Interviewer: Which target is this, and where does the binder start?

Designer: The target is the N(2)-fixation sustaining protein CowN from Vibrio.

CowN sequence: MTMQTTIVRTQSQYSPISDEVKTEEMLDRVLGLIDNFKQDNKFWQHFKQKAIAMKNGQGPKTDAQFLLHSNVYYLRELFEDCEDEEGLNILEELERDCF

Starting antibody, heavy chain (H:) and light chain (L:), each numbered from one along its own sequence: VH: EVQLVESGGNLVQPGGSLRLSCEVSGFTISGALLSWVRQAPGQGLEWLSIIASKKLIRYAESVKDRFTISRPDSKNTLYLQMNSLRAEDTGTYFCARLELEIYYGMDVWGQGTTVTVSS VL: DIQMTQSPSSLSASVGDRVTITCQASQDIIDDLNWYQQKPGKAPKLLIYGASNLETGVSSKFSGSGSGTHFTLTISSLQPEDIATYYCQQDYTSIYSFGGGTKVEIK

In silico complex, binder last:
């Protein structure tokens, strides 16, 4: 059984740390779909370049949330096209809780 | 037809406050990013702020403690509340839309509204 | 914050000349660089987005190139209607910035 990772949870960090963790999880999921299904798509390849830069600490700390929110309609389409229902559920949570 | 119209520019005293409005039409406001940009007389463009949602707001360092951008959910209007105004805030204030595409160019601009801060 | 340096700050050229304006970013911004034209008394107009993509309705006399930290805007044949100030602007991060502008005039 896989135990929960070493992520430290505190009440003072529920909003910003939870948002950052969910944001990172969403970025990783989207990058996987791009790599598998969108290798020749210019829009998604540029998205990938920015997402990787953000994971590497370039730019304001919350820019990944900006990237995801600004592209929410395209992300929904991506998950629908790839039949990724878990991705849709995670996106809906982000829209409700973090955007 | 996509359109942005600024209003609320006026003559104000240093230390005063002013609220600018930008009325938008022709697009779904939640599907875009909106920005304020100003230009002092004879000077270049200065980006001030951008809003994507209530949680996703950015300010230029020069204004972050004095200006507040907002976009009420039920309205098609963008606001800029400007407090503690200074002479260097004098200029033309534009609102602009950033299209949700691969790149965030400001593809639609308003005509601008003029703010003068002087004694 | 990302600093954008334009050069020259102004230029004067003859009708028909090919004009090149440059923009340098203080860090790698991939191709997240936009170009705007502003005529006196008017709002800026987007010309080029993503370093090299021509905005809908913009004349093909304008072209953009570059990536990373060095970018250029080219006007293939300068005409009187191209008298304007041209600005680059990065949108690589959500803290945007403009270059200082390049004023283009006819000799």
């Amino acid at each position: 059984m896989t135990m929960q990772t070493t992520i430290v949870r505190t009440q003072s960090q529920y909003s910003p740390i939870s948002d950052e963790v969910k944001t990172e999880e969403m970025l990783d999921r989207v990058l996987g779909l791009i790599d598998n299904f969108k290798q020749d798509n210019k829009f998604w390849q540029h998205f990938k370049q920015k997402a990787i830069a953000m994971k590497n600490g370039q730019g304001p700390k919350t820019d990944a949330q900006f990237l995801l929110h600004s592209n929410v309609y395209y992300l929904r389409e991506l998950f629908e096209d790839c039949e990724d229902e878990e991705g849709l559920n995670i996106l809906e949570e982000l829209e409700r809780d973090c955007f | 037809e996509v359109q942005l119209v600024e209003s609320g520019g006026n003559l104000v005293q240093p230390g005063g406050s002013l609220r600018l409005s930008c009325e938008v039409s022709g697009f779904t406001i939640s599907g875009a990013l909106l920005s304020w940009v100003r230009q002092a007389p004879g000077q270049g463009l200065e980006w001030l702020s951008i809003i994507a949602s209530k949680k996703l707001i950015r300010y230029a360092e020069s204004v972050k403690d004095r200006f507040t951008i907002s976009r009420p959910d039920s309205k098609n209007t963008l606001y800029l509340q400007m407090n503690s105004l200074r002479a260097e805030d004098t200029g033309t204030y534009f609102c602009a839309r950033l299209e949700l595409e691969i790149y965030y160019g400001m593809d639609v601009w308003g005509q601008g509204t003029t703010v003068t801060v002087s004694s | 914050d990302i600093q954008m340096t334009q050069s020259p700050s102004s230029l004067s050229a003859s009708v028909g000349d090919r004009v090149t304006i440059t923009c340098q970013a203080s860090q790698d911004i991939i191709d997240d660089l936009n170009w705007y034209q502003q005529k006196p008394g008017k709002a800026p107009k987007l010309l080029i987005y993503g370093a090299s993509n021509l905005e809908t309705g913009v004349s093909s006399k304008f072209s953009g190139s570059g990536s990373g930290t060095h970018f250029t805007l080219t006007i293939s044949s300068l005409q009187p209607e191209d008298i304007a100030t041209y600005y680059c602007q990065q949108d690589y991060t959500s803290i945007y910035s403009f270059g200082g502008g390049t004023k283009v005039e006819i000799k």

The structures are modelled and every verdict here is computed from them; no affinity is measured.

Interviewer: The first step puts lysine in place of L:Ser94. Is that variant likely to gain or lose affinity for CowN?

Designer: L:Ser94 sits in the third light-chain loop. Its backbone and side chain both hydrogen-bond to CowN's Asp63, and it rests against Phe66. The variant is predicted to lose affinity, so the starting design remains the incumbent. Lysine keeps the backbone bond and lies against Asp63 and Phe66, but the side-chain hydrogen bond is gone. Its opposite charge apparently doesn't make up for that, perhaps because the long chain fits less neatly than serine.

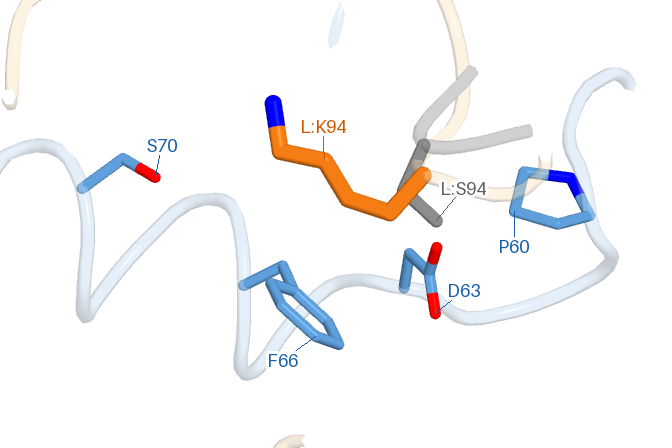
Lysine in place of L:Ser94 (old side chain gray, new one orange), near CowN's Asp63 and Phe66 (blue). Only one of the repeated predictions is pictured each time, with dashes for its possible hydrogen bonds; the text counts only contacts that most of the models share.

Interviewer: Next, alanine in place of L:Asn53. How does this substitution alter the interaction?

Designer: L:Asn53, in the second light-chain loop, only grazes CowN's Lys42. The interaction is predicted to be essentially unaltered, and the incumbent stays. Alanine reaches nothing on CowN, and H:Ala52 loses its contact with Phe66. The likely reason for the small effect is that L:Asn53 contributes little to begin with.

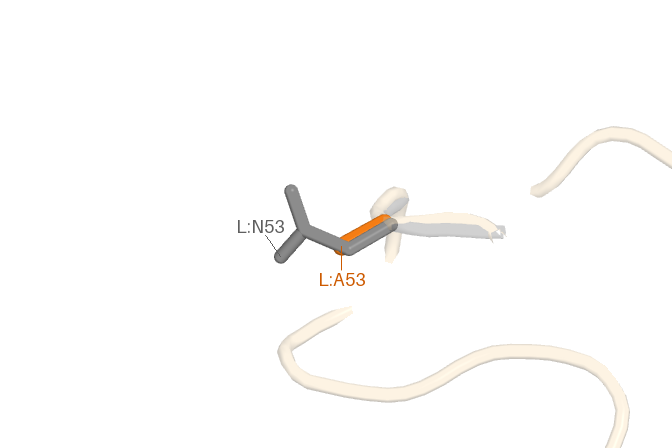
Alanine in place of L:Asn53, with the old binder laid onto the new pose and no CowN residue close enough to draw.

Interviewer: This step has two substitutions: arginine in place of H:Lys55 and proline in place of H:Ile102. Do they reduce how well the binder holds on?

Designer: H:Lys55, in the second heavy-chain loop, hydrogen-bonds to the backbone of CowN's Asp97 and lies against Cys98. H:Ile102, in the third, has no steady contact. The hold is predicted to be about the same, so neither change is kept. Arginine preserves both contacts and adds a salt bridge to Asp19, while proline meets Tyr74. Those gains don't show in the verdict, and the pair can't be separated.

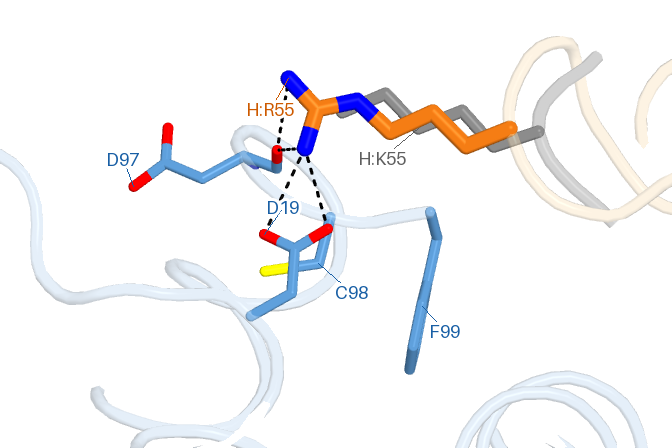
Arginine in place of H:Lys55, near CowN's Asp19, Asp97 and Cys98.

Interviewer: Now asparagine in place of H:Gly31. Does the binder hold CowN any differently?

Designer: H:Gly31, in the first heavy-chain loop, just brushes CowN's Tyr73. Not really, by the prediction: the variant ranks level and the incumbent stands. Asparagine makes no steady contact, so its added polar group probably has no partner here.

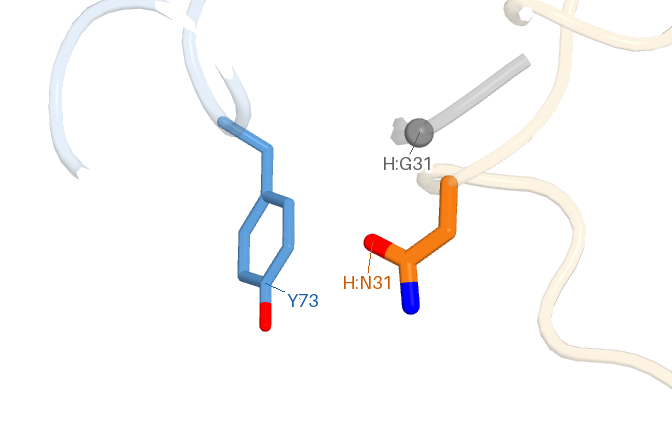
Asparagine in place of H:Gly31, near CowN's Tyr73.

Interviewer: Back to L:Asn53, this time with tryptophan in its place. Is that a stronger binder than the incumbent?

Designer: The asparagine has only that slight touch on Lys42. The tryptophan variant is predicted to be equivalent, and it isn't carried forward. Even this large aromatic ring finds no steady contact. Nearby, L:Ile95 gains Pro60 as L:Thr93 loses it. With alanine also level, the position looks too far from CowN for side-chain size to matter much.

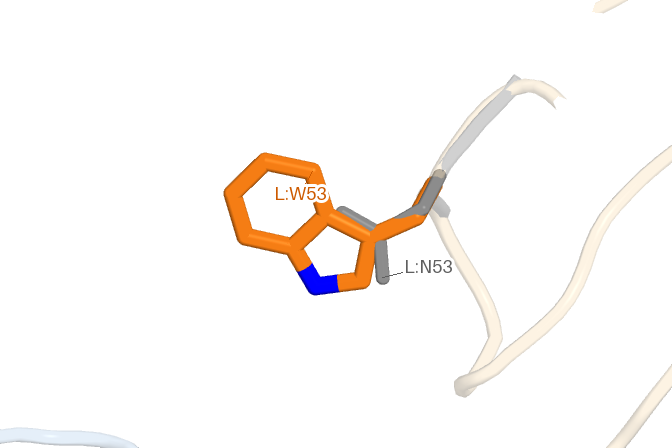
Tryptophan in place of L:Asn53, with the old binder laid onto the new pose and no CowN residue close enough to draw.

Interviewer: Then glycine in place of H:Glu101. Does it undermine what the incumbent already does well?

Designer: H:Glu101, in the third heavy-chain loop, has only a passing contact with CowN's Tyr74. The substitution is predicted to build on the incumbent: it ranks better and becomes the new one. The glycine backbone now hydrogen-bonds to the backbone of Ser70 and to Asn71. Elsewhere, H:Arg58 meets Pro60, H:Ile102 meets Phe47 and L:Gln27 hydrogen-bonds to Gln58, though L:Thr93 loses Pro60. Removing a bulky charged side chain probably lets the loop's backbone come closer.

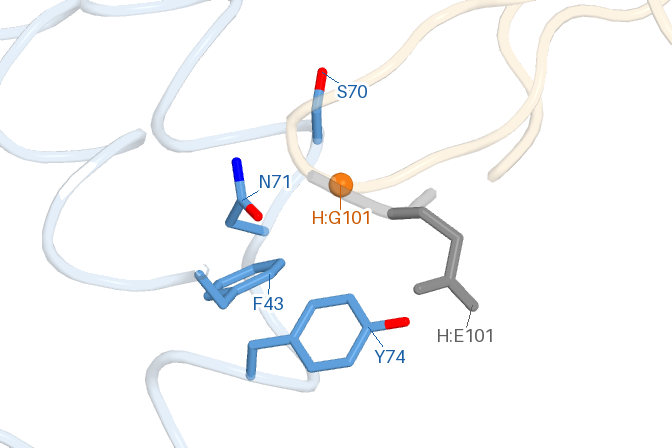
Glycine in place of H:Glu101, near CowN's Ser70, Asn71 and Tyr74.

Interviewer: With H:Gly101 in place, the next step pairs proline in place of H:Leu100 with leucine in place of H:Tyr104. Likely to gain or lose affinity?

Designer: Both old side chains lie against CowN's Ser70. Likely neither: predicted affinity holds, and the incumbent is unchanged. Both replacements have weaker contact with Ser70, while H:Ile102 gains a backbone hydrogen bond to Asn71. That gain may offset the loss, but the two substitutions can't be judged apart.

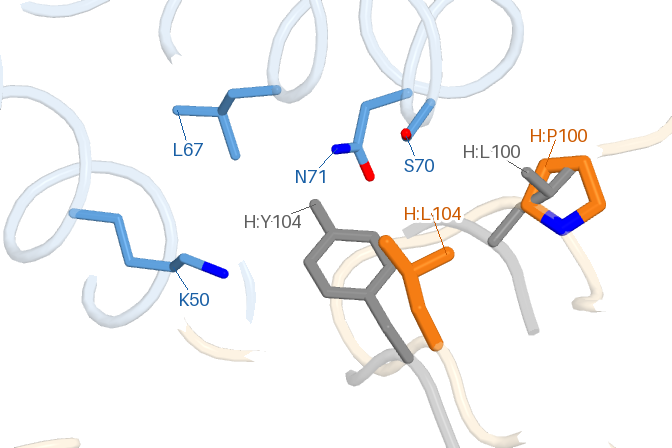
Proline in place of H:Leu100 and leucine in place of H:Tyr104, near CowN's Ser70 and Asn71.

Interviewer: What does tyrosine in place of H:Leu33 do to the interaction?

Designer: H:Leu33, in the first heavy-chain loop, rests on CowN's Phe66. The interaction is predicted to be unaltered overall, so leucine stays. Tyrosine keeps Phe66, touches Ser70 and His69, and hydrogen-bonds to His69 and to the backbones of Phe66 and Ser70. H:Lys55 also gains Phe99. But H:Ala52 loses both its backbone hydrogen bond to His69 and its packing there, and H:Arg58 loses Pro60. The new polar contacts probably just pay for those losses.

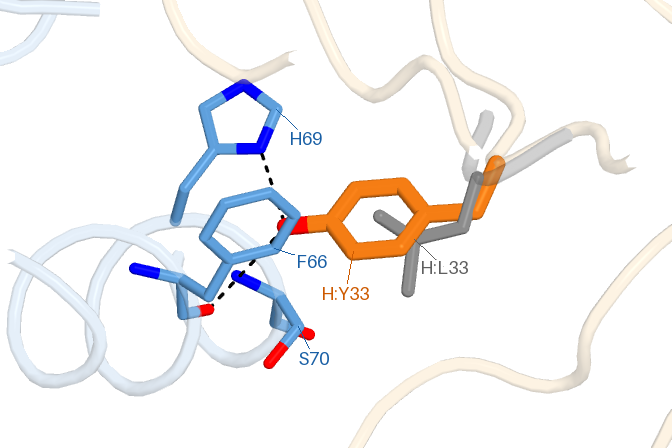
Tyrosine in place of H:Leu33, near CowN's Phe66, His69 and Ser70.

Interviewer: Two light-chain substitutions come together now: leucine in place of L:Ile30 and threonine in place of L:Asp31. Do they reduce the hold?

Designer: Both sit in the first light-chain loop. L:Ile30 lies against CowN's Gln49, and L:Asp31 hydrogen-bonds to His46. No, the hold is predicted to be firmer, and the pair joins H:Gly101 in the new incumbent. Leucine covers both His46 and Gln49, while threonine only skims His46. The broader nonpolar contact may outweigh the lost hydrogen bond, though nothing here separates the two.

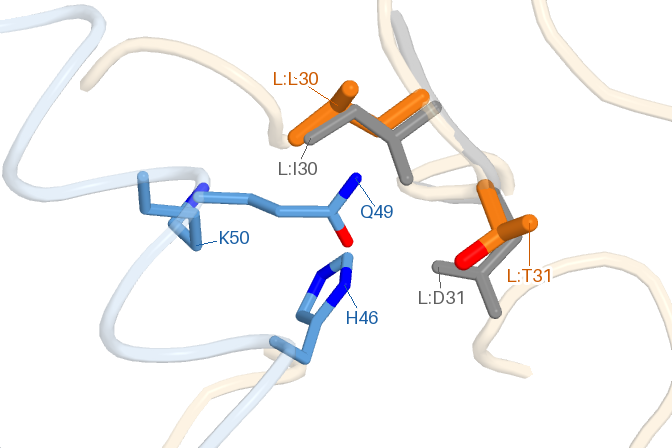
Leucine in place of L:Ile30 and threonine in place of L:Asp31, near CowN's His46 and Gln49.

Interviewer: If tyrosine goes in place of L:Thr93, does the binder hold on any differently?

Designer: L:Thr93, in the third light-chain loop, touches CowN's Gly59 and Pro60. The predicted hold is about the same, and threonine stays. Tyrosine keeps both contacts and adds Gln58, while H:Arg58 gains a hydrogen bond to the backbone of Lys61. The extra aromatic surface seems to bring little net benefit.

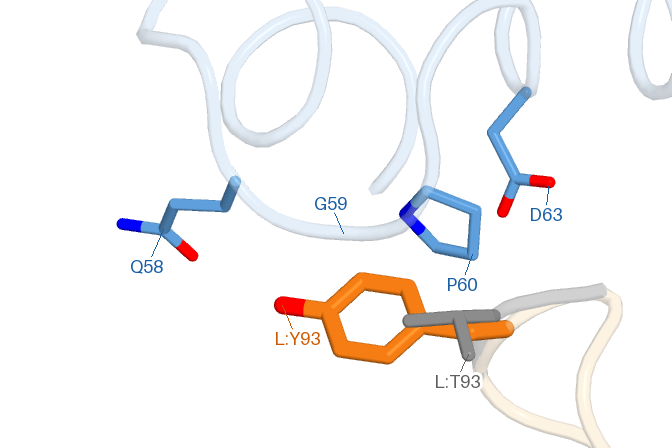
Tyrosine in place of L:Thr93, near CowN's Gln58, Gly59 and Pro60.

Interviewer: Is leucine in place of H:Tyr103 a stronger binder than the incumbent?

Designer: H:Tyr103, in the third heavy-chain loop, lies against CowN's His46. The prediction calls the variant equivalent, so tyrosine remains. Leucine makes no steady contact, and contacts shift around it: H:Leu56 gains Phe99, H:Leu100 gains His69 and L:Asp32 packs against Lys50, while H:Ala52 loses His69, H:Gly101 its backbone bond to Asn71 and H:Ile102 Phe43. Gains and losses probably balance.

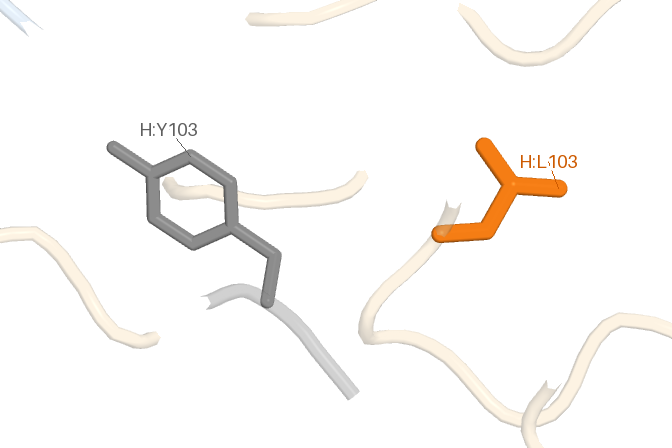
Leucine in place of H:Tyr103, with the old binder laid onto the new pose and no CowN residue close enough to draw.

Interviewer: Asparagine in place of H:Gly31 returns, now on the updated incumbent. Does it undermine what works?

Designer: Here the glycine lightly touches CowN's His69. The variant is predicted to keep pace, without improving on the incumbent, which stays. Asparagine again finds no steady contact, and H:Ala52 loses its packing on His69. As before, the added polarity probably goes unused.

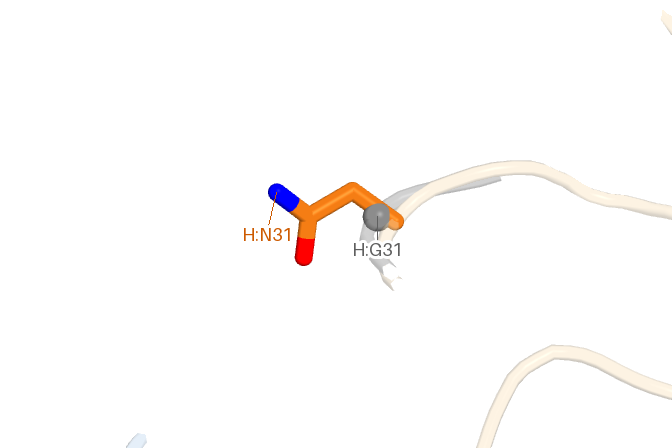
Asparagine in place of H:Gly31 on the updated incumbent, with no CowN residue close enough to draw.

Interviewer: The next step combines tyrosine in place of H:Ile50 with lysine in place of H:Tyr103. Likely to gain or lose affinity?

Designer: H:Ile50, in the second heavy-chain loop, rests on CowN's Phe66, and H:Tyr103 on His46. The variant is predicted to lose affinity by a large margin, and both substitutions are dropped. Tyrosine still meets Phe66, but lysine has no steady contact. H:Ala52 loses Phe66 and His69, including its backbone hydrogen bond to His69, despite new contacts from H:Leu100, L:Tyr92 and L:Tyr96. Tyrosine's bulk at position 50 may disturb H:Ala52, but lysine could share the blame.

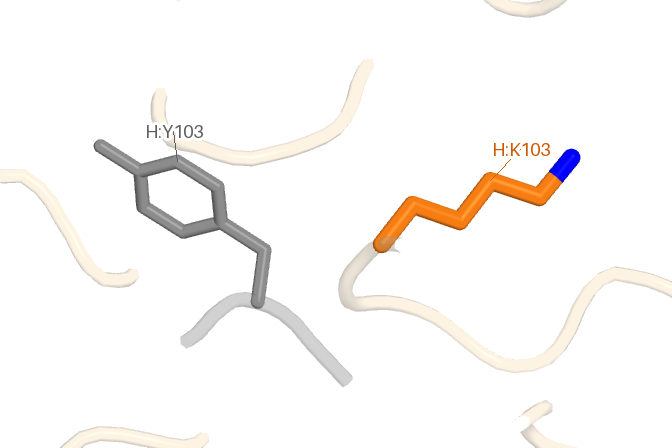
Lysine in place of H:Tyr103, with the old binder laid onto the new pose and no CowN residue close enough to draw.

Interviewer: And asparagine in place of H:Leu56 together with alanine in place of L:Leu30: how do they alter the interaction?

Designer: H:Leu56, in the second heavy-chain loop, covers CowN's Gln65, Phe66 and His69; L:Leu30 covers His46 and Gln49. The interaction is predicted to be greatly diminished, so both leucines stay. Asparagine and alanine make only faint contacts. Two backbone hydrogen bonds also vanish, H:Ala52 to His69 and L:Tyr92 to Lys50, though H:Tyr104 gains Phe66. Lost nonpolar surface is the likely cause, in shares unknown.

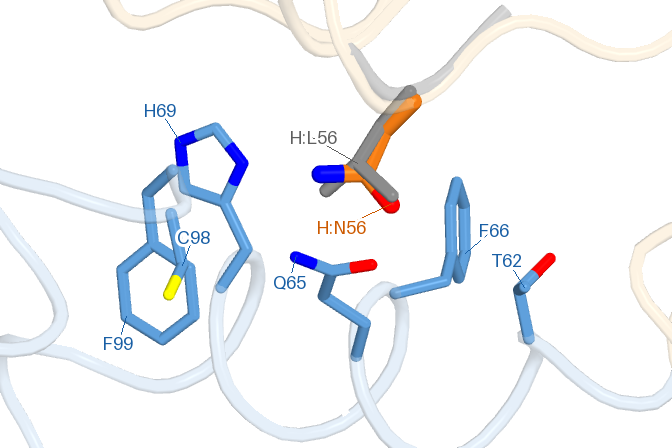
Asparagine in place of H:Leu56, near CowN's Gln65, Phe66 and His69.

Interviewer: Does histidine in place of H:Lys55 reduce the hold?

Designer: In the incumbent, H:Lys55 forms a salt bridge with CowN's Asp19, hydrogen-bonds to the backbone of Asp97 and touches Cys98. The hold is predicted to be unaffected, and lysine stays. Histidine merely grazes Cys98, so the contacts alone don't explain the tie. Perhaps the charged links add little net benefit here.

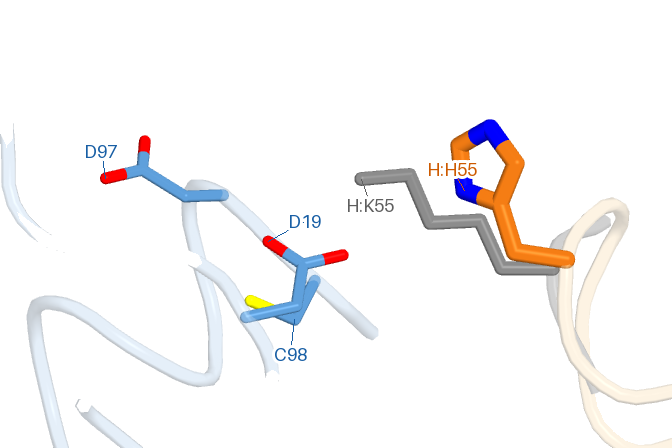
Histidine in place of H:Lys55, near CowN's Asp19, Asp97 and Cys98.

Interviewer: Glutamine in place of H:Arg58: does the binder hold on any differently?

Designer: H:Arg58, in the second heavy-chain loop, hydrogen-bonds to CowN's Thr62 and forms a salt bridge with Asp63. Yes, it is predicted to hold on better, and glutamine enters the incumbent. It keeps the bond to Thr62, gives up the salt bridge, and rests against Pro60 and Phe66. A shorter, neutral side chain probably suits this mixed polar and nonpolar patch better.

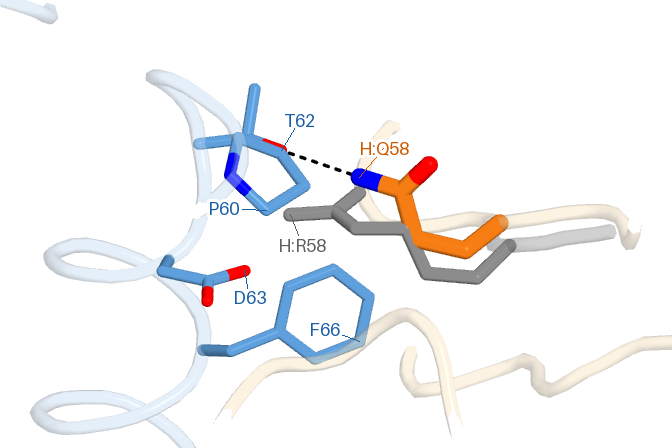
Glutamine in place of H:Arg58, near CowN's Pro60, Thr62, Asp63 and Phe66.

Interviewer: So which design finishes as the overall best?

Designer: The last incumbent, carrying H:Gly101, L:Leu30, L:Thr31 and H:Gln58. It is predicted to be far better than the start.

Final antibody, heavy and light chains: VH: EVQLVESGGNLVQPGGSLRLSCEVSGFTISGALLSWVRQAPGQGLEWLSIIASKKLIQYAESVKDRFTISRPDSKNTLYLQMNSLRAEDTGTYFCARLELGIYYGMDVWGQGTTVTVSS VL: DIQMTQSPSSLSASVGDRVTITCQASQDILTDLNWYQQKPGKAPKLLIYGASNLETGVSSKFSGSGSGTHFTLTISSLQPEDIATYYCQQDYTSIYSFGGGTKVEIK

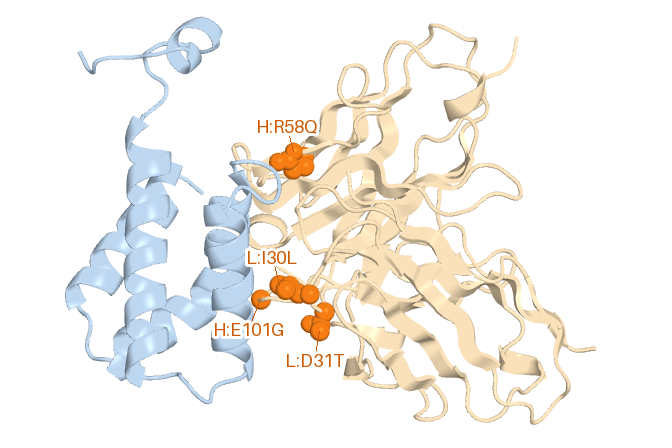
The whole final complex, with CowN pale blue, the binder pale orange and the side chains that differ from the start shown as orange spheres.

Interviewer: What does CowN want from a binder, then?

Designer: The predictions favor a snug nonpolar center with selective polar contacts around it. H:Ile50, H:Ala52 and H:Leu56 gather at Phe66, the last two also reaching His69. Keep 50 and 56 nonpolar, avoiding tyrosine at 50 and asparagine at 56, though both warnings come from paired substitutions. L:Leu30 suits His46 and Gln49, again on paired evidence.

Three lessons rest on single substitutions. Position H:101 favors glycine, whose backbone can bond to Ser70 and Asn71. H:58 favors neutral glutamine over arginine, and L:94 favors small, polar serine over lysine. So a charge facing Asp63 is no guarantee of a better binder.

Other positions are forgiving: H:31, L:53, H:55 and L:93 accept the replacements tried with little predicted change. H:33 accepts tyrosine and H:103 accepts leucine, but lysine at 103 remains suspect. Above all, avoid counting contacts as if each were worth the same: several substitutions gain them without any predicted benefit.